# Design review: a nanobody against a Ruegeria DUF6477 family protein

Target, the DUF6477 family protein from Ruegeria (possibly one domain of it): MQDLMTMITTLHRPRLLARAAKFGALDYNRDRHLQRILGYGALPGTGAALIRLMEMEKEVNELRQEEDAGYSLVRHLVLLIALLGEAQLYQASRASHLN

Starting nanobody, numbered sequentially along the chain: QVQLVESGGGLVQAGDSLRLSCAASGRTSLLVSMAWFRQAPGKEREFVAAINRDDGSTYYADSVRGRFTISKDNAKNTVNLRMNSLKSEDTAIYYCAAKGPGTSYSLPSGDDYDYWGQGTQVTVSS

All structures and outcomes here were computed by a prediction model, not measured, and real binding may differ.

## Step 1: S29A and L31I

Honestly, this CDR1 double mutant looked like an improvement in the predictions. Both binder positions hydrogen-bonded to target R52 through their backbone, which survived the change of side chains, and A29 lay against target E55 and E59 just as serine had. These unchanged contacts did not explain the gain. Both replacements were carried forward in the incumbent, the best design so far.

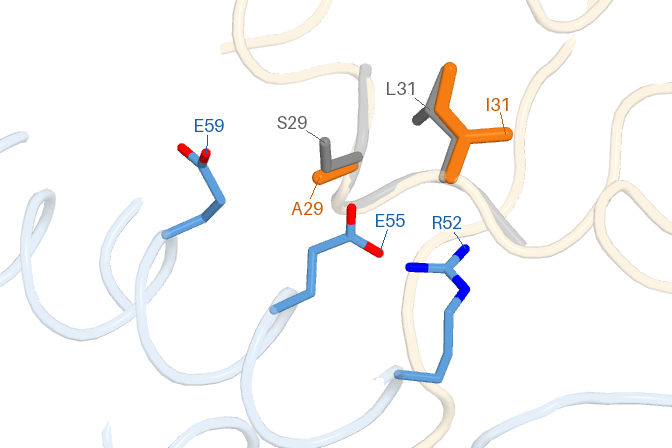
S29A and L31I beside target R52, E55 and E59, with old side chains in gray, new ones in orange and target residues in blue. Dashes in these pictures mark polar contacts in a single prediction; the text goes by what most predictions agree on, which may be fewer bonds.

## Step 2: A29N and N52F

Together, A29N and N52F greatly weakened predicted binding. In the incumbent, A29 sat against target E55 and E59, while the binder's N52, in CDR2, hydrogen-bonded to the backbone of target Y40. Phenylalanine cannot make that side-chain bond, but the model found no reliable placement for the variant, and either replacement could have been responsible.

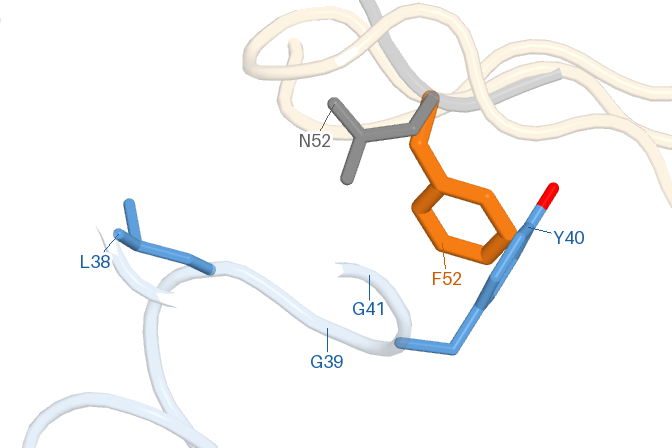
N52F overlaid on the incumbent's pose, near target L38, G39, Y40 and G41.

## Step 3: Y115D

In this binder, Y115D did not appreciably alter predicted binding. The CDR3 tyrosine had only grazed target R75, and the aspartate, despite its complementary charge, found no lasting partner. Binder L30 picked up a contact with target V60, but the incumbent stayed.

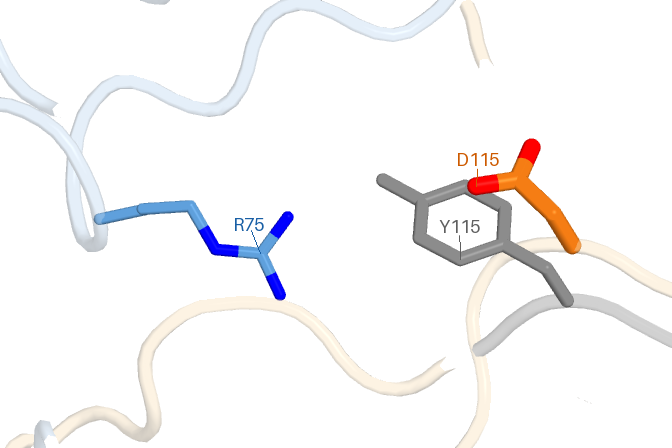
Y115D near target R75.

## Step 4: L30F and G102S

With L30F and G102S present, the binder's hold was predicted to loosen sharply. L30 in CDR1 had rested on target M56 and E59, and G102 in CDR3 had formed a main-chain hydrogen bond with target I37. The variant could not be docked with confidence. Both replacements added bulk at close contacts, so crowding was a plausible but unconfirmed cause.

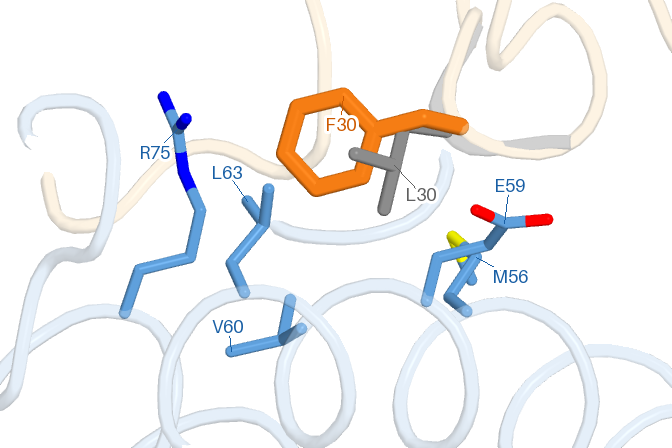
L30F among target M56, E59, V60, L63 and R75.

## Step 5: L30V, Y59I and G102Y

This triple mutant looked like a long step backward in the model. The shorter V30 still touched target E59 but no longer reached M56. Y102 traded the backbone bond to target I37 for packing against R36, V74 and V78, and I59 in CDR2 made a new contact with target Y40.

Binder N52 and S57 also settled against Y40, and A29 gained a backbone bond to target E59. However, binder R27 lost its salt bridge to E59, and T103 came away from target V74 and R75. The new contacts apparently did not make up for those lost.

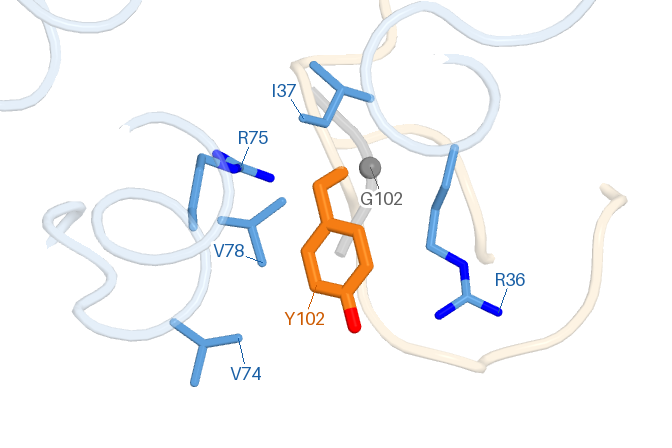
G102Y with target R36, I37, V74, R75 and V78.

## Step 6: A29Y and D55H

A29Y with D55H weakened predicted binding. Y29 repeated alanine's contacts with target R52, E55 and E59. In CDR2, H55 kept aspartate's hydrogen bond to the backbone of target A42 and added packing on G41, while binder Y59 met target Y40. The contacts offered no explanation for the decline.

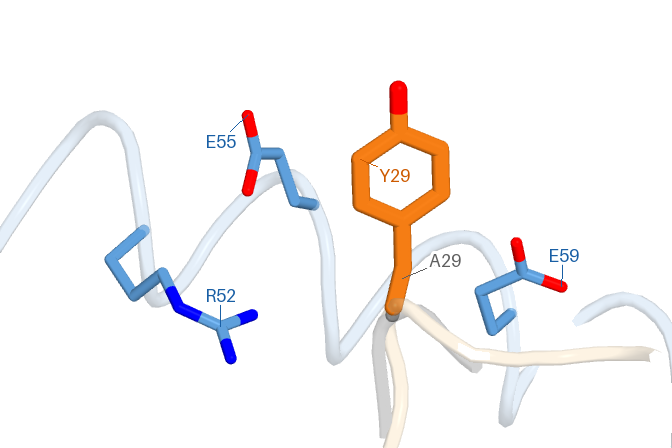
A29Y beside target R52, E55 and E59.

## Step 7: P101S

In this binder, P101S alone greatly reduced predicted binding. The CDR3 proline had nestled against target M56, R75 and L79. Serine kept the backbone bond to R75 and added a hydrogen bond to the backbone of target I37, but gave up that packing.

Its neighbours suffered too: G102 lost its bond to I37, and T103 left target V74 and R75. New contacts from binder L30 to target V60 and binder N52 to target Y40 did not compensate. Proline probably both filled a nonpolar patch and held the loop in shape.

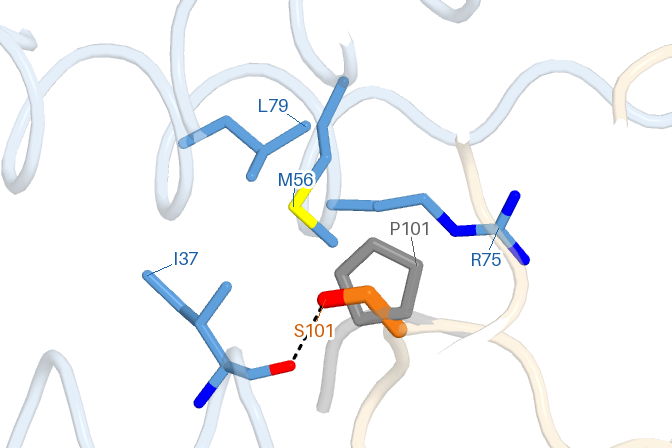
P101S among target I37, M56, R75 and L79.

## Step 8: R27K and L30V

Once R27K and L30V were in place, the modelled hold loosened a great deal. R27 in CDR1 had formed salt bridges with target E59, E62 and E66. Lysine, whose charged tip is more compact, kept those to E62 and E66 but merely leaned on E59. V30 again fell short of target M56, and binder Y59 gained a contact with target Y40. Either loss could have driven the result.

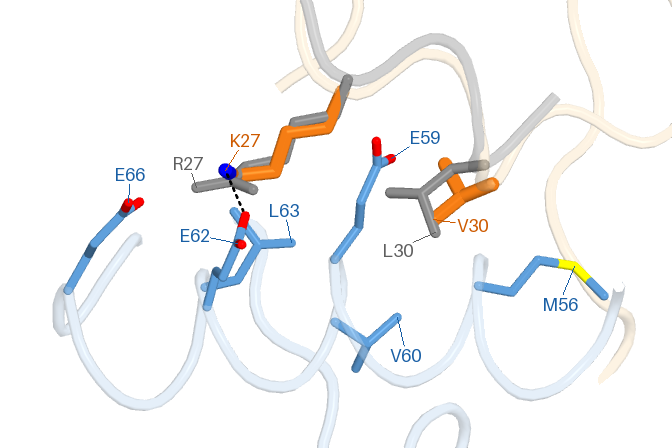
R27K and L30V with target M56, E59, V60, E62, L63 and E66.

## Step 9: L30E

Honestly, the L30E mutant looked like a major setback in the predictions. The binder adopted a different pose, in which E30 touched and hydrogen-bonded to target S72. Leucine's old site, against target M56 and E59, probably suited a carboxylate poorly, since it would have put a charge on a nonpolar side chain and next to another acid.

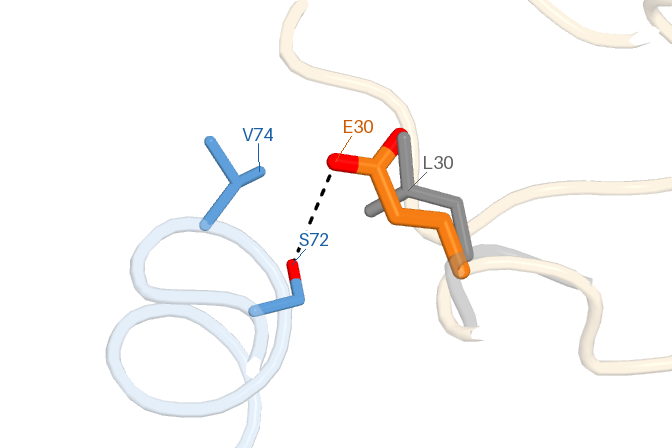
L30E near target S72 and V74, with the earlier binder overlaid on the variant's pose.

## Step 10: D55S

D55S improved predicted binding. Aspartate had hydrogen-bonded to the backbone of target A42, whereas serine bonded to the backbone of Y40 and fitted against G41. A small, neutral hydroxyl may have suited this stretch of exposed main chain better than a charged group. Although binder A29 lost its contact with target E59, the variant became the incumbent.

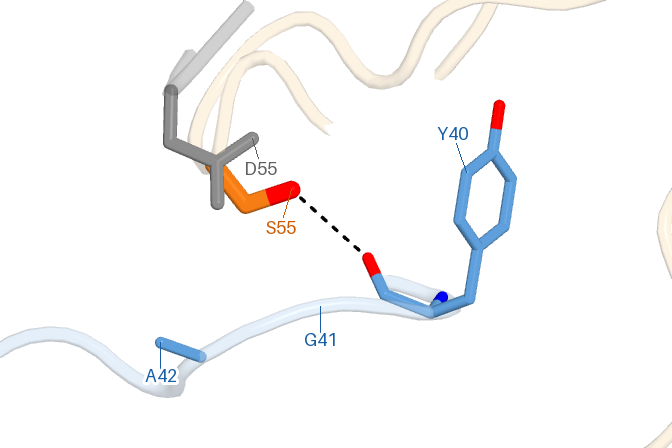
D55S beside target Y40, G41 and A42.

## Step 11: R27Q, I51L and S104L

In this binder, R27Q, I51L and S104L together cut predicted binding severely, leaving no trustworthy pose. I51 in CDR2 had made no consistent target contact, and S104 in CDR3 had only brushed target R36. Removing the charge that paired R27 with target E59, E62 and E66 was the likeliest cause, though it was not tested alone.

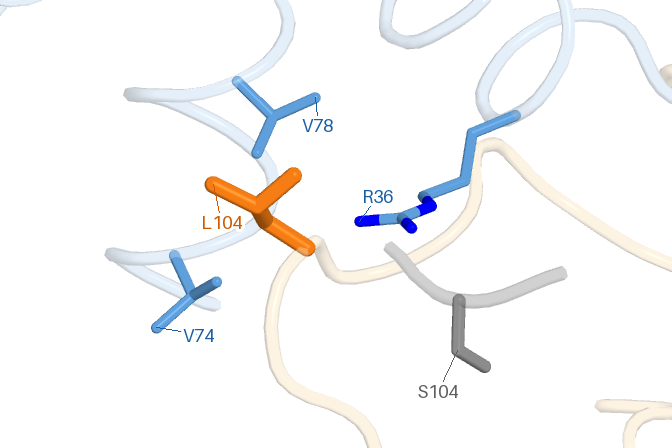
S104L overlaid on the incumbent's pose, near target R36, V74 and V78.

## Step 12: N52L and G102Y

With N52L and G102Y present, the hold was expected to loosen. Binder N52 had hydrogen-bonded to the backbone of target L38 and Y40, and leucine instead lay against G39 and Y40. Y102 again exchanged the bond to target I37 for contact with R36, V74 and V78. Binder S55 lost its bond to the Y40 backbone as binder Y59 gained one.

The drop was smaller than in step 5, suggesting that the accompanying replacements mattered as well as G102Y.

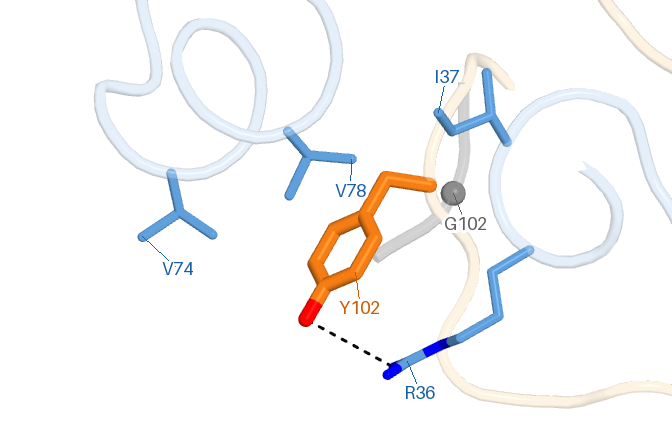
G102Y with target R36, I37, V74 and V78.

## Step 13: R27P and N52P

The double proline mutant looked far worse than the incumbent in the model. P27 touched only target E59, giving up the salt bridges and the contact with L63. P52 scarcely reached target Y40 and made none of asparagine's hydrogen bonds, and binder S55 lost its bond to Y40 as well. Both CDR1 and CDR2 had thus shed polar anchors.

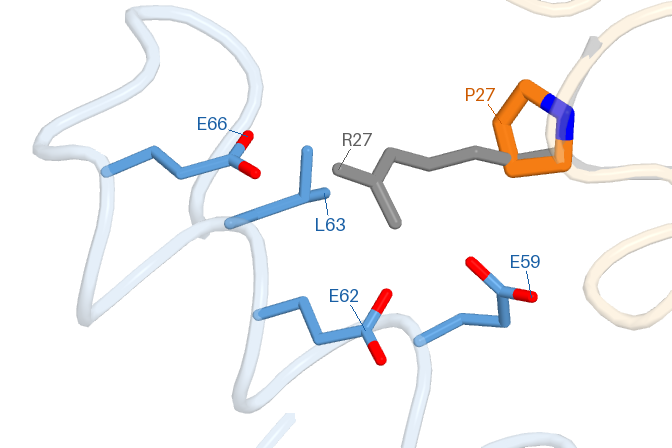
R27P beside target E59, E62, L63 and E66.

## Step 14: L30Y and S57F

L30Y and S57F together weakened predicted binding drastically, and the model could not settle on a complex. S57 in CDR2 had only skimmed target Y40 and G41, whereas L30 had sat firmly on target M56 and E59. As in step 4, a ring at position 30 may have fitted badly, but the second replacement left this uncertain.

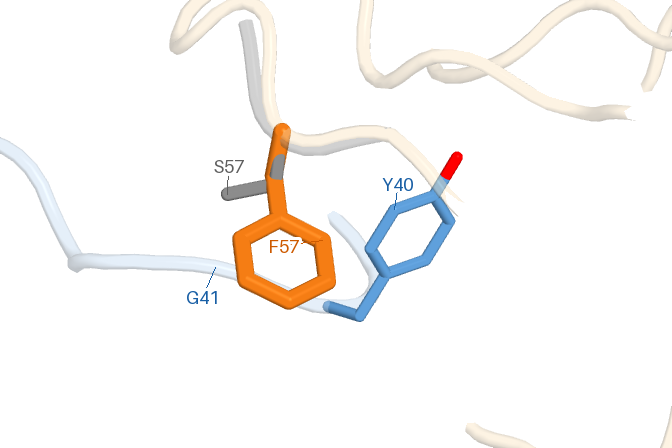
S57F overlaid on the incumbent's pose, near target Y40 and G41.

## Step 15: N52Q, S57I and G102S

In this binder, N52Q, S57I and G102S sharply reduced predicted binding. The longer Q52 hovered by target L38, G39 and Y40 without asparagine's hydrogen bonds. S102 touched target R36 but lost the backbone bond to I37. Binder I57 gained packing on target G41, and P101 on I37, yet these seemed a poor exchange for the lost bonds.

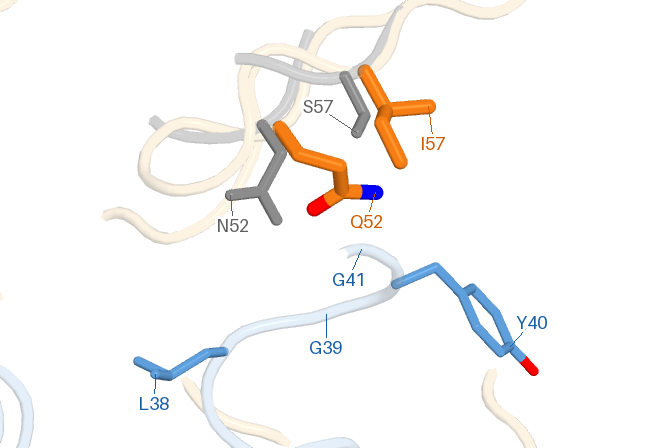
N52Q and S57I along target L38, G39, Y40 and G41.

## Step 16: V32W, S55V and T58L

When V32W, S55V and T58L were combined, the predicted hold slackened greatly and no dependable pose emerged. V32 in CDR1 had rested on target L38, where tryptophan may have been too large. V55 lacked the hydroxyl for bonding to target Y40, while T58 in CDR2 had made no regular contact. The effects could not be separated.

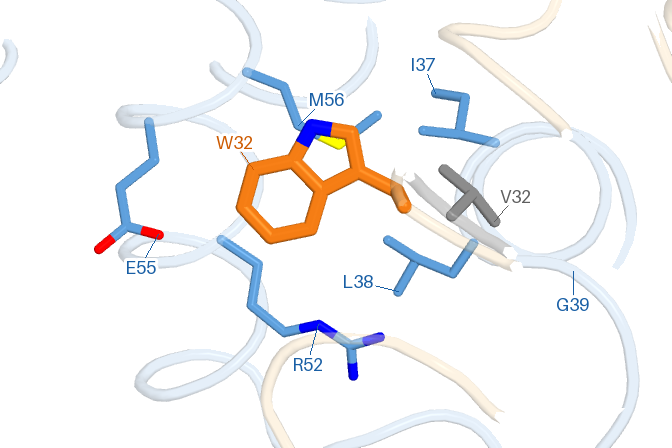
V32W among target I37, L38, G39, R52, E55 and M56.

## Step 17: S55A, G102M and D114F

Honestly, this mutant looked like a large step backward in the predictions. A55 stayed against target G41 without the hydrogen bond to Y40, and M102 touched target R36 in place of bonding to I37. In CDR3, F114 only grazed target R75, with which aspartate had formed a salt bridge. Binder P101 also lost its bond and packing to R75, so that arginine was largely released. Binder A29's regained contact with target E59 evidently counted for little.

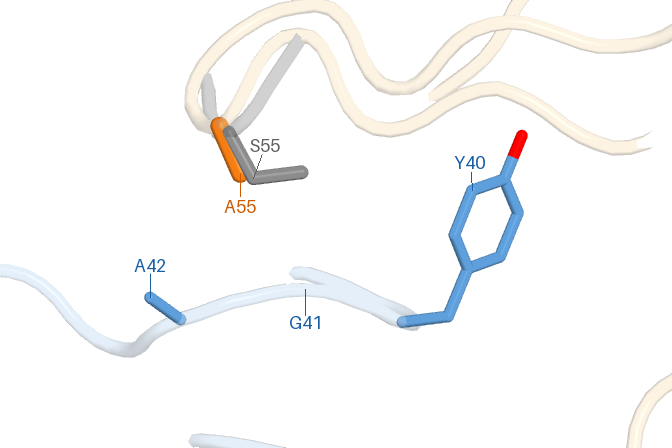
S55A beside target Y40, G41 and A42.

## Step 18: N52Y, L107N and D114E

N52Y, L107N and D114E together improved predicted binding, and all were kept in the new incumbent. Binder Y52 lay against target G39 and Y40 in place of asparagine's hydrogen bonds. E114 preserved the salt bridge to target R75, and binder D54 gained packing on target L38. Position 107 in CDR3 had no sustained contact before or after.

A ring lying along the target loop may have helped, but no replacement was isolated. Phenylalanine and leucine at binder position 52 had appeared in poorer variants, each with another change, so packing there was no guarantee of a gain.

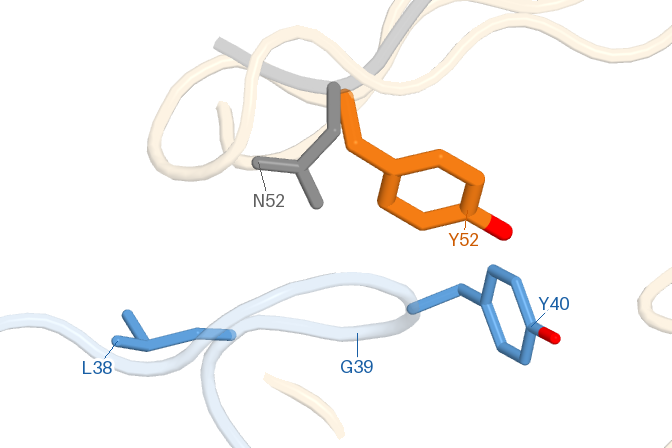
N52Y beside target L38, G39 and Y40.

## Step 19: L30F, S57R and S104G

In this binder, L30F, S57R and S104G greatly reduced predicted binding and left the pose unresolved. S57 had been in only marginal contact with target Y40 and G41, as had S104 with target R36. Suspicion therefore fell on replacing L30, against target M56 and E59, with a ring again, though that change was never made alone.

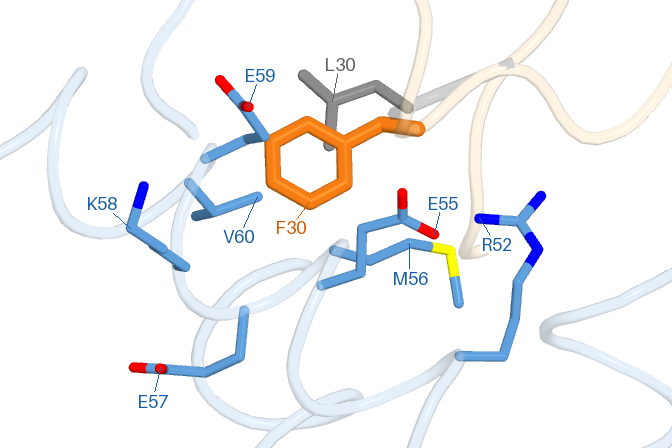
L30F overlaid on the incumbent's pose, near target R52, E55, M56, E59 and V60.

## The resulting design

The best design came from step 18 and carried S29A, L31I, N52Y, D55S, L107N and D114E. Its interface was modelled with confidence, and it was predicted to bind far better than the starting nanobody.

Final sequence: QVQLVESGGGLVQAGDSLRLSCAASGRTALIVSMAWFRQAPGKEREFVAAIYRDSGSTYYADSVRGRFTISKDNAKNTVNLRMNSLKSEDTAIYYCAAKGPGTSYSNPSGDDYEYWGQGTQVTVSS

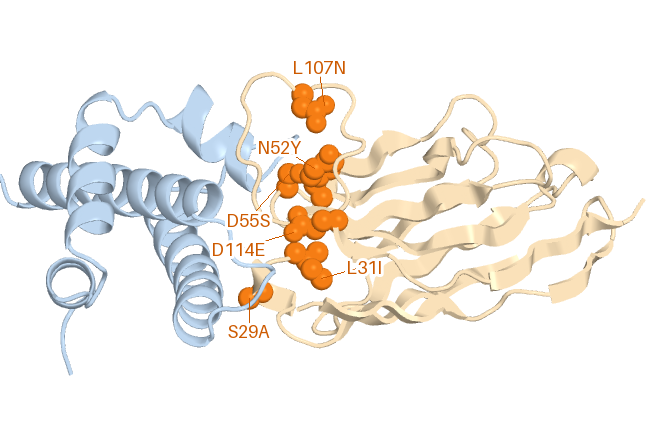
The whole final complex, with the target in pale blue, the binder in pale orange and side chains that differ from the start as orange spheres.

## What the target wants from a binder

In CDR1, the predictions favored arginine at 27 facing target E59, E62 and E66, and leucine at 30 on target M56. Compact A29 and I31 bonded through their backbone to target R52, and V32 covered target L38.

In CDR2, they favored a small hydroxyl at 55 against the target's Y40 and G41. Tyrosine at 52 packed on the same loop in the best combination, while binder D54 paired with target R52.

In CDR3, they favored proline at 101 on target M56, R75 and L79, glycine at 102 bonded to target I37, threonine at 103 on target V74 and R75, and an acid at 114 paired with R75.

The clearest things to avoid, each tested alone, were a negative charge at binder position 30 and serine in place of P101. Every variant that altered R27, L30 or G102 also fared worse in the model, though mostly alongside other changes, and extra packing elsewhere never made up for disturbing them.